# Reading a Helix End: A Minibinder against an AMP-Binding Enzyme

The surface in question is a small, mixed patch: the end of a helix runs into a loop, with strands alongside. It offers aromatic rings, acidic side chains and exposed backbone within a short distance of one another. The target is an AMP-binding enzyme from Streptomyces aidingensis, and the sequence shown may be only one domain of it. The binder is a 76-residue minibinder that lays two of its helices, the first and the third, against this patch.

All structures here are computed models, and every reported effect on binding comes from a calculated interface score, not an experiment.

Target sequence: MTGRAGLGLSVRPGTLGAVDSYEGAATLVADSIPTEVTAVLRVEPGGPFPCWLGHLLGPDADLYDAYGATELRLELPSGRAGRVVPRQHHEGAGRLDVQGSGPAPF

Starting binder sequence: MSEREERREKLESFARAWERKVERIFREYRVSEGTKRLLRSLVSELFEAADRVDTERVVALIHALRAVIAAVEAAN

Here is the predicted structure of the unmutated complex.
Amino acid sequence: MTGRAGLGLSVRPGTLGAVDSYEGAATLVADSIPTEVTAVLRVEPGGPFPCWLGHLLGPDADLYDAYGATELRLELPSGRAGRVVPRQHHEGAGRLDVQGSGPAPF
Amino acid sequence: MSEREERREKLESFARAWERKVERIFREYRVSEGTKRLLRSLVSELFEAADRVDTERVVALIHALRAVIAAVEAAN
Repeated sequence: MTGRAGLGLSVRPGTLGAVDSYEGAATLVADSIPTEVTAVLRVEPGGPFPCWLGHLLGPDADLYDAYGATELRLELPSGRAGRVVPRQHHEGAGRLDVQGSGPAPF
Repeated sequence: MSEREERREKLESFARAWERKVERIFREYRVSEGTKRLLRSLVSELFEAADRVDTERVVALIHALRAVIAAVEAAN
């Protein structure tokens, strides 16, 4: 499997020459209403602006409500948070594609 | 209440939230008169689309609102 060559000891595991990422539990806060989601996020290197993006997995109804929200914030278990913008809701799949706004919270 | 009426109320709730957001932007940022007119027009269209239960139009208008507000924030 990829990522074995001692990468976690001197560099991030599986990240030698790769991007920062986060995969795990998170809280999506849409206009102050929290929803528990699974976040799959990455930093996109090399662009003219720092950016991070990915998708959130959760109940379709909650993701739809968040889609119309004026402010979306993603809070991680670390206590860090970042702003996000919804890009596309894949109804039936429980998935909301998001683009980060400002610094990545991971 | 009917499914159509429930959907209309949800879309209207989005429109009201975006109206409040635009009002906050006017208070917190320097916004040109031309941009104020644009944002007000988008909110007006949003209420009209919500009343018609025009979901595709509501989503498009929300995207436009986000883009214009992001540009306002970046200019300040």

In the starting model, binder helix 1 supplies K10, in a salt bridge with target D65; F14, resting against target Y64, D65 and G68; W18, hydrogen-bonded to the backbone of target G68 and covering A69 and T70; and K21, which lies against target T70 and pairs with E71. Binder helix 3 adds V59 against target Y67, H63 hydrogen-bonded to Y67, and R66, which hydrogen-bonds to the backbone of target Y67 and A69 and lies over P86.

Each variant below is compared with the working design, the best binder so far. A mutation is kept only if it is predicted to improve on that design.

## 1. F14V

Predicted binding verdict, F14V in the binder: worsened, by a wide margin. In the working design, F14 sits on helix 1 with its ring against target Y64, D65 and G68. With valine there, the model no longer settles on a reliable placement of the binder. A likely reason is size: valine is smaller and has no aromatic ring, so it can cover less of this surface. The working design keeps F14.

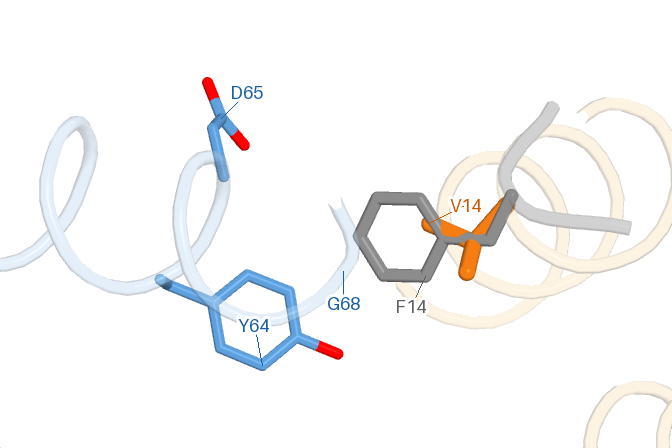
Close-up of F14V, with the old side chain in gray, the new one in orange and target residues Y64, D65 and G68 in blue. Only one of the repeated predictions is pictured each time, with dashes for its possible hydrogen bonds; the text counts only contacts that most of the models share.

## 2. F14R

Seemingly, the F14R variant's predicted affinity for the target, compared with that of the working design, is lower. The loss is clear, though smaller than for valine. R14 still reaches the target, hydrogen-bonding to the backbone of D65 and touching G68, but contact with target Y64 is gone. Binder K21 also gains a hydrogen bond to the backbone of target T70. These polar gains apparently do not make up for the lost aromatic contact. F14 stays.

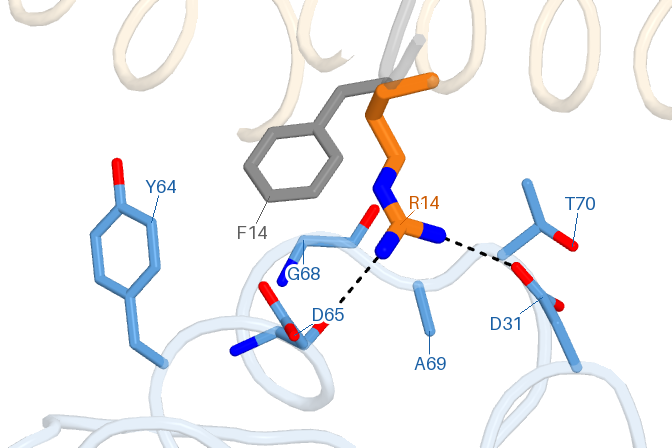
Close-up of F14R, with target residues D31, Y64, D65, G68, A69 and T70.

## 3. R66N

Relative to the working design, R66N probably binds worse, by the model's estimate. On helix 3, R66 hydrogen-bonds to the backbone of target Y67 and A69 and covers P86. N66 does none of this and rests on target V85 instead. Binder H63 also loses its hydrogen bond to target Y67. Asparagine is shorter and uncharged, which plausibly leaves it unable to span the same contacts. R66 is retained.

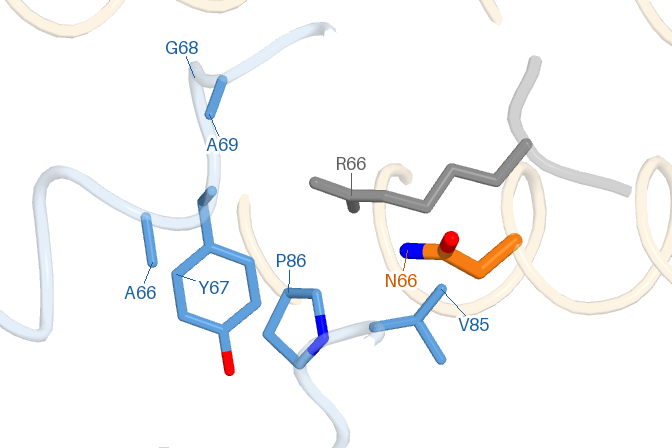
Close-up of R66N, with target residues A66, Y67, G68, A69, V85 and P86.

## 4. L11Y

Predicted consequence of L11Y: severely weakened binding. Binder L11, on helix 1, lies at the edge of the interface and makes only slight contact with target Y64. The tyrosine variant yields no dependable model of the complex, so its new contacts cannot be read. Tyrosine is bulkier and more polar than leucine, and one or both of these differences may be poorly tolerated here. The working design is unchanged.

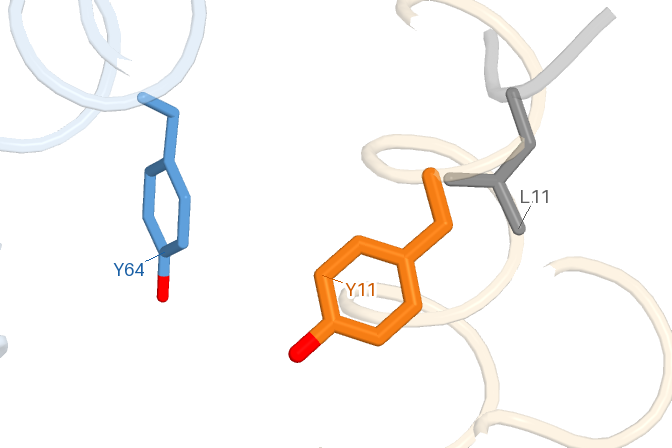
Close-up of L11Y, with target residue Y64.

## 5. R66E

R66E probably impairs binding, and the predicted loss is large. This mutation returns to the arginine that holds the backbone of target Y67 and A69 and lies over P86. Glutamate reverses the charge, and the modelled complex loses its definition. The inference is that a negative side chain cannot stand in for arginine at this position. As R66N also fell short, removing the positive charge looks costly in itself. R66 remains.

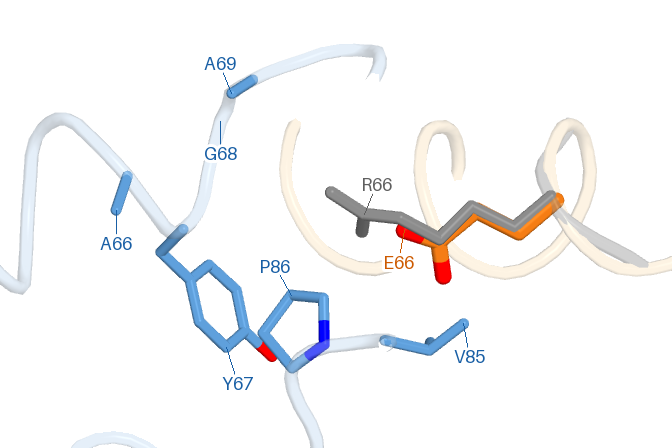
Close-up of R66E, laid onto the earlier design's pose, with target residues A66, Y67, G68, A69, V85 and P86.

## 6. K10E

Predicted binding verdict, K10E in the binder: worsened, and heavily. K10, on helix 1, forms a salt bridge with target D65. Glutamate puts a negative charge where the positive one was, facing an acidic target residue. Repulsion in place of attraction is the probable cause, and the model finds no convincing arrangement for the variant. K10 is kept.

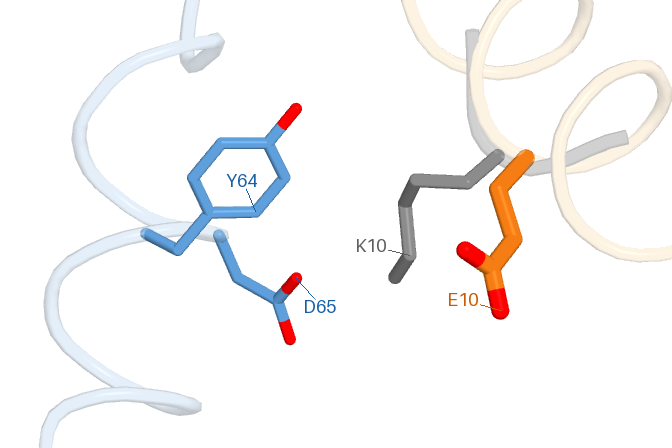
Close-up of K10E, laid onto the earlier design's pose, with target residues Y64 and D65.

## 7. T55D

Seemingly, the T55D variant's predicted affinity for the target, compared with that of the working design, is higher, and by a large amount. Position 55 is on binder helix 3, at the rim of the interface. Threonine touches target Y64 only lightly, and so does the aspartate that replaces it. No other contact is seen to change, so the contacts do not explain the size of the gain. The mutation is carried forward: the working design now has D55.

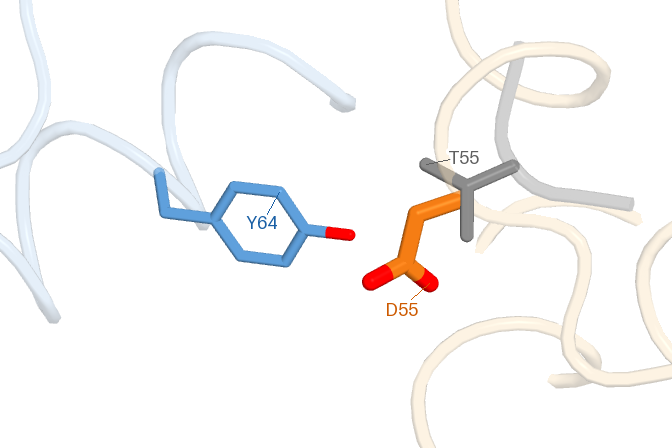
Close-up of T55D, with target residue Y64.

## 8. I62N

Relative to the working design, I62N probably binds much worse, according to the prediction. Binder I62, on helix 3, presses a greasy side chain against target G68. Asparagine is polar and offers less hydrophobic surface, which may be why the modelled interface loses its certainty. No contacts can be assigned to N62 with any trust. The working design keeps I62 alongside D55.

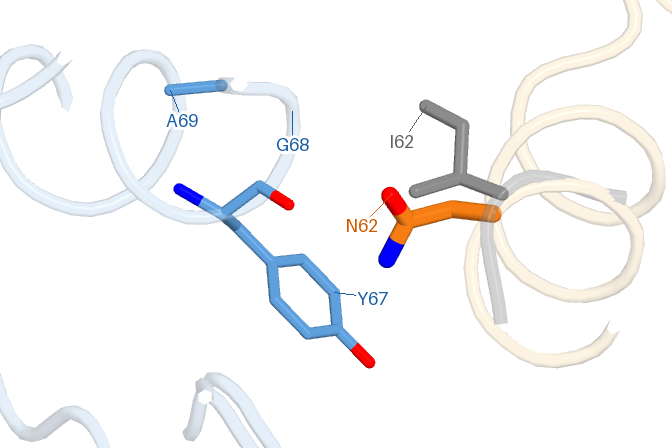
Close-up of I62N, laid onto the earlier design's pose, with target residues Y67, G68 and A69.

## 9. R66Q

Predicted consequence of R66Q: greatly weakened binding. Glutamine is longer than asparagine but still uncharged. It only grazes target V85 and P86, and arginine's hydrogen bonds to the backbone of Y67 and A69 disappear. Elsewhere, binder F14 now meets target Y67, and R24 hydrogen-bonds to T70. Binder W18 switches its hydrogen bond from the backbone of target G68 to that of Y67 and leaves A69. The new contacts evidently do not offset the loss of arginine's charge and reach. R66 stays.

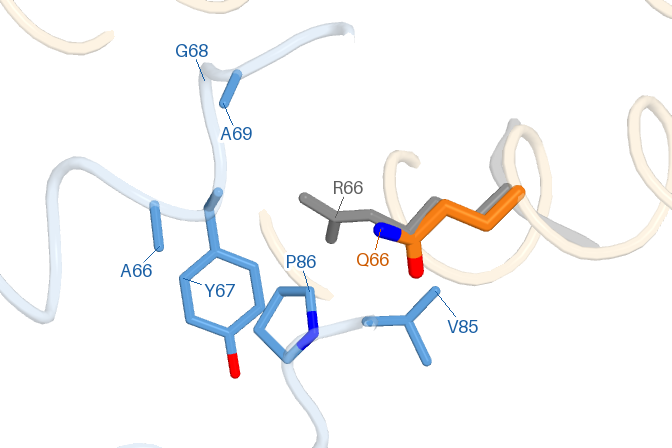
Close-up of R66Q, with target residues A66, Y67, G68, A69, V85 and P86.

## 10. F14Y

F14Y probably impairs binding, with a large predicted drop. This is the most conservative change at binder position 14, since tyrosine keeps the ring and adds a hydroxyl group. Even so, the model loses its grip on how the binder sits. The added polar group is perhaps unwelcome where phenylalanine lies against target Y64, D65 and G68. An aromatic ring alone is therefore not enough here, and F14 is retained.

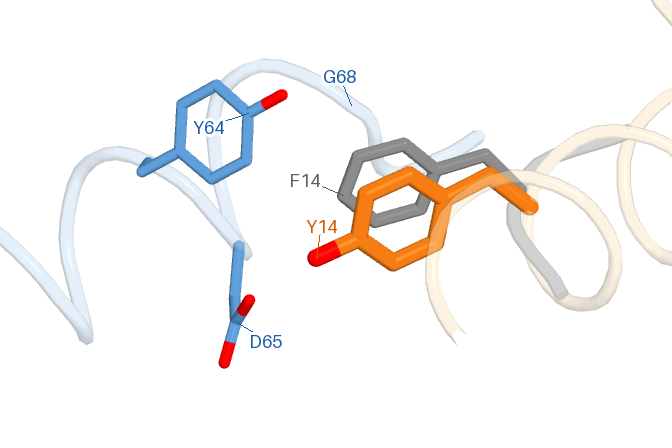
Close-up of F14Y, laid onto the earlier design's pose, with target residues Y64, D65 and G68.

## 11. R66L

Predicted binding verdict, R66L in the binder: worsened, by a wide margin. Leucine could in principle offer target P86 a hydrophobic partner, but it cannot hydrogen-bond through its side chain to the backbone of Y67 and A69. The variant gives no clear-cut complex. As with asparagine, glutamate and glutamine, the missing positive charge is a plausible shared cause. The working design still carries R66.

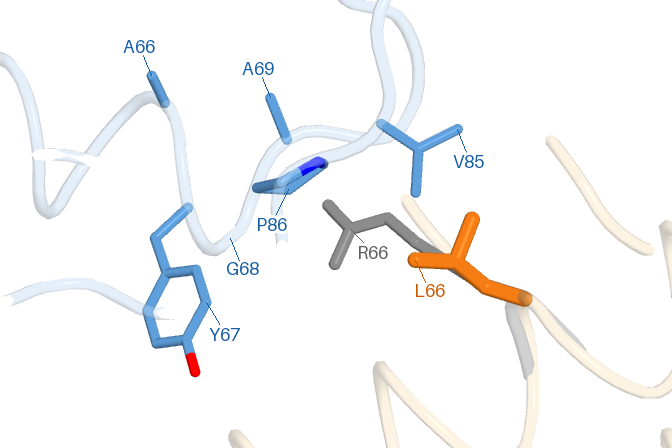
Close-up of R66L, laid onto the earlier design's pose, with target residues A66, Y67, G68, A69, V85 and P86.

## 12. K10P

Seemingly, the K10P variant's predicted affinity for the target, compared with that of the working design, is far lower. Proline removes the charge that pairs with target D65. It also tends to disrupt helices, and position 10 lies within binder helix 1. Either effect could be responsible, and the absence of a reliable model leaves them unseparated. K10 stays in place.

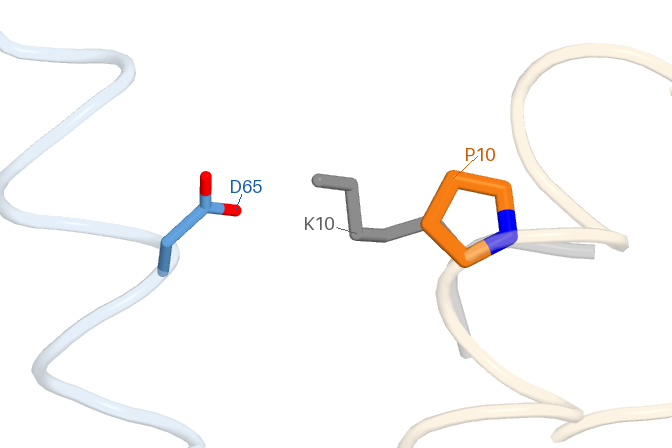
Close-up of K10P, laid onto the earlier design's pose, with target residue D65.

## 13. K21V

Relative to the working design, K21V probably binds much worse, as modelled. Binder K21, on helix 1, lies against target T70 and forms a salt bridge with E71. Valine is short and neutral, so that charge pairing is no longer possible, and the binder's position becomes uncertain. Loss of the salt bridge is the simplest inference. K21 is kept.

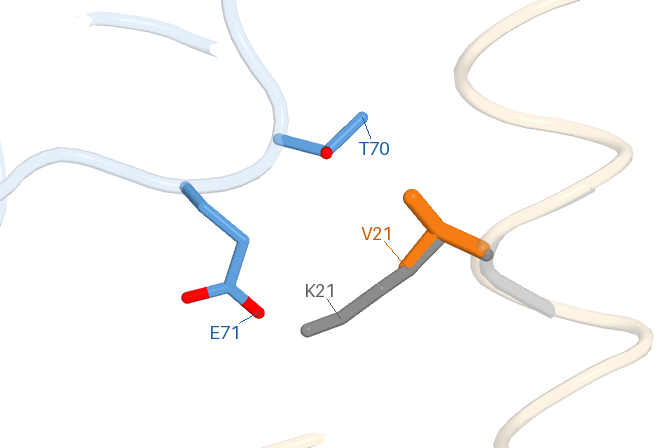
Close-up of K21V, laid onto the earlier design's pose, with target residues T70 and E71.

## 14. K21Y

Predicted consequence of K21Y: severely weakened binding. Tyrosine is a much larger replacement than valine and can still form hydrogen bonds, but it too lacks lysine's positive charge. Again no well-defined complex emerges. That both a small and a large neutral side chain fail beside target E71 suggests that charge matters more than bulk here. The working design holds on to K21.

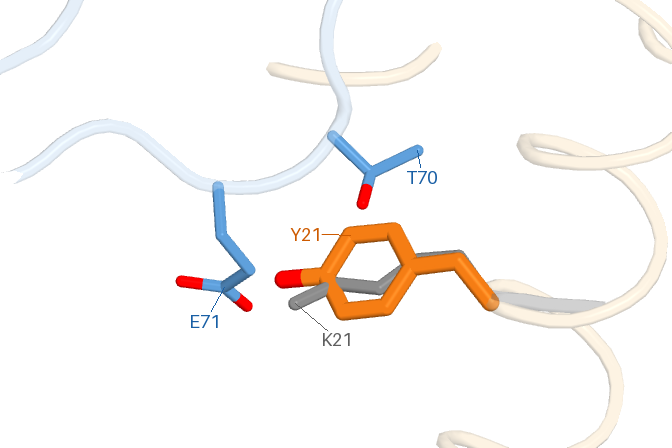
Close-up of K21Y, laid onto the earlier design's pose, with target residues T70 and E71.

## 15. D55I

D55I probably impairs binding, and the predicted loss is large. Isoleucine rests more fully on target Y64 than aspartate does. Binder R7 also gains a salt bridge with target E91, and K10 nestles against D65. On contacts alone the variant looks richer, so they do not explain its fall. It does show that extra contact with Y64 is no guarantee of a better prediction. D55 remains.

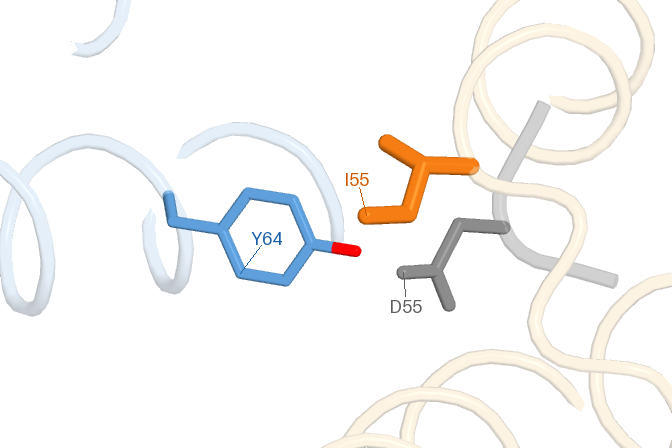
Close-up of D55I, with target residue Y64.

## 16. H63Y

Predicted binding verdict, H63Y in the binder: worsened, and heavily. Binder H63, on helix 3, hydrogen-bonds to target Y67. Tyrosine is also aromatic and able to hydrogen-bond, yet the model cannot place the variant with confidence. Its larger size may be the difficulty, though no trusted contacts are available to test that. H63 is retained.

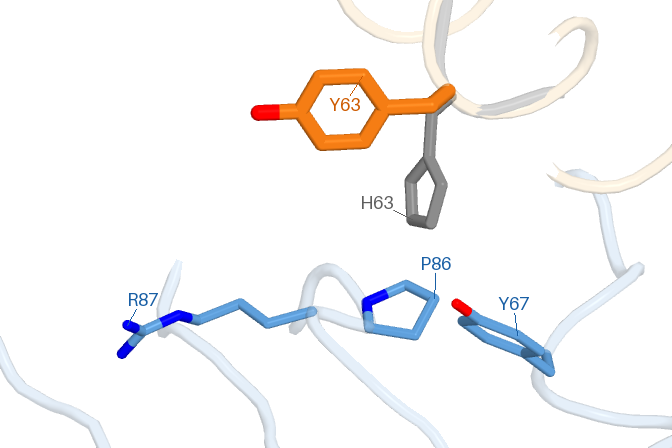
Close-up of H63Y, laid onto the earlier design's pose, with target residues Y67, P86 and R87.

## 17. V59F

Seemingly, the V59F variant's predicted affinity for the target, compared with that of the working design, is higher, by a large margin. On binder helix 3, V59 touches target Y67 alone, whereas F59 lies against both Y64 and Y67. Binder R7 gains a salt bridge with target E91, and D55 now hydrogen-bonds to Y64. The larger aromatic side chain plausibly suits this pair of tyrosines. The mutation is carried forward.

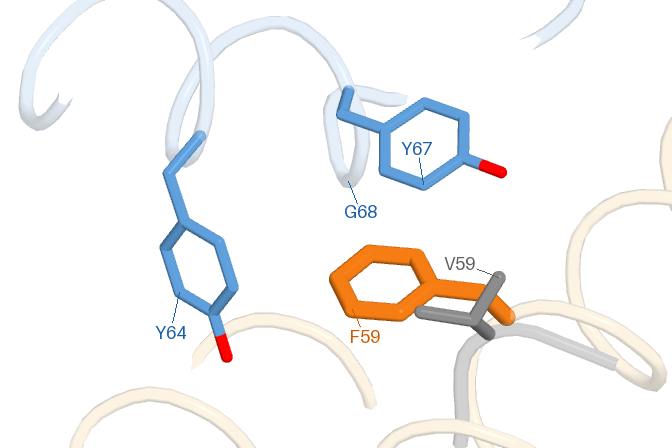
Close-up of V59F, with target residues Y64, Y67 and G68.

## The best design

The overall best design is the starting binder with two mutations, T55D and V59F. It is predicted to bind far better than the start, with a confidently modelled interface.

Final binder sequence: MSEREERREKLESFARAWERKVERIFREYRVSEGTKRLLRSLVSELFEAADRVDDERVFALIHALRAVIAAVEAAN

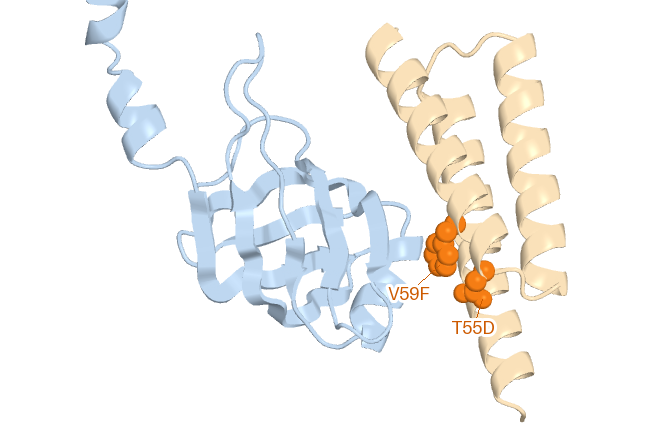
The whole final complex, with the target in pale blue, the binder in pale orange and the side chains that differ from the start as orange spheres.

## What this target wants from a binder

The predictions favor a binder that meets the target's acidic residues with positive charge and its tyrosines with well-chosen hydrophobic surface. On helix 1, lysine is favored at position 10, facing target D65, and at position 21, facing E71; every replacement tried at either is predicted to be much worse. Between them, position 14 favors phenylalanine specifically: valine, arginine and tyrosine all fall short. W18 covers target A69 and T70 in the final model, but it was never varied, so its importance is untested.

On helix 3, position 66 calls for arginine, which combines charge, reach and hydrogen bonds to the target backbone; asparagine, glutamine, glutamate and leucine all lose out. Phenylalanine is favored over valine at 59, against target Y64 and Y67. Isoleucine at 62 and histidine at 63 each outdo the single alternative tried. Aspartate at 55 is preferred to both threonine and isoleucine, for reasons the contacts leave open.

The changes to avoid are negative charge facing target D65, neutral side chains in place of K21 or R66, and added bulk or polarity at L11. A longer list of contacts should not be trusted by itself: R66Q and D55I both gain some and are still predicted to bind far worse.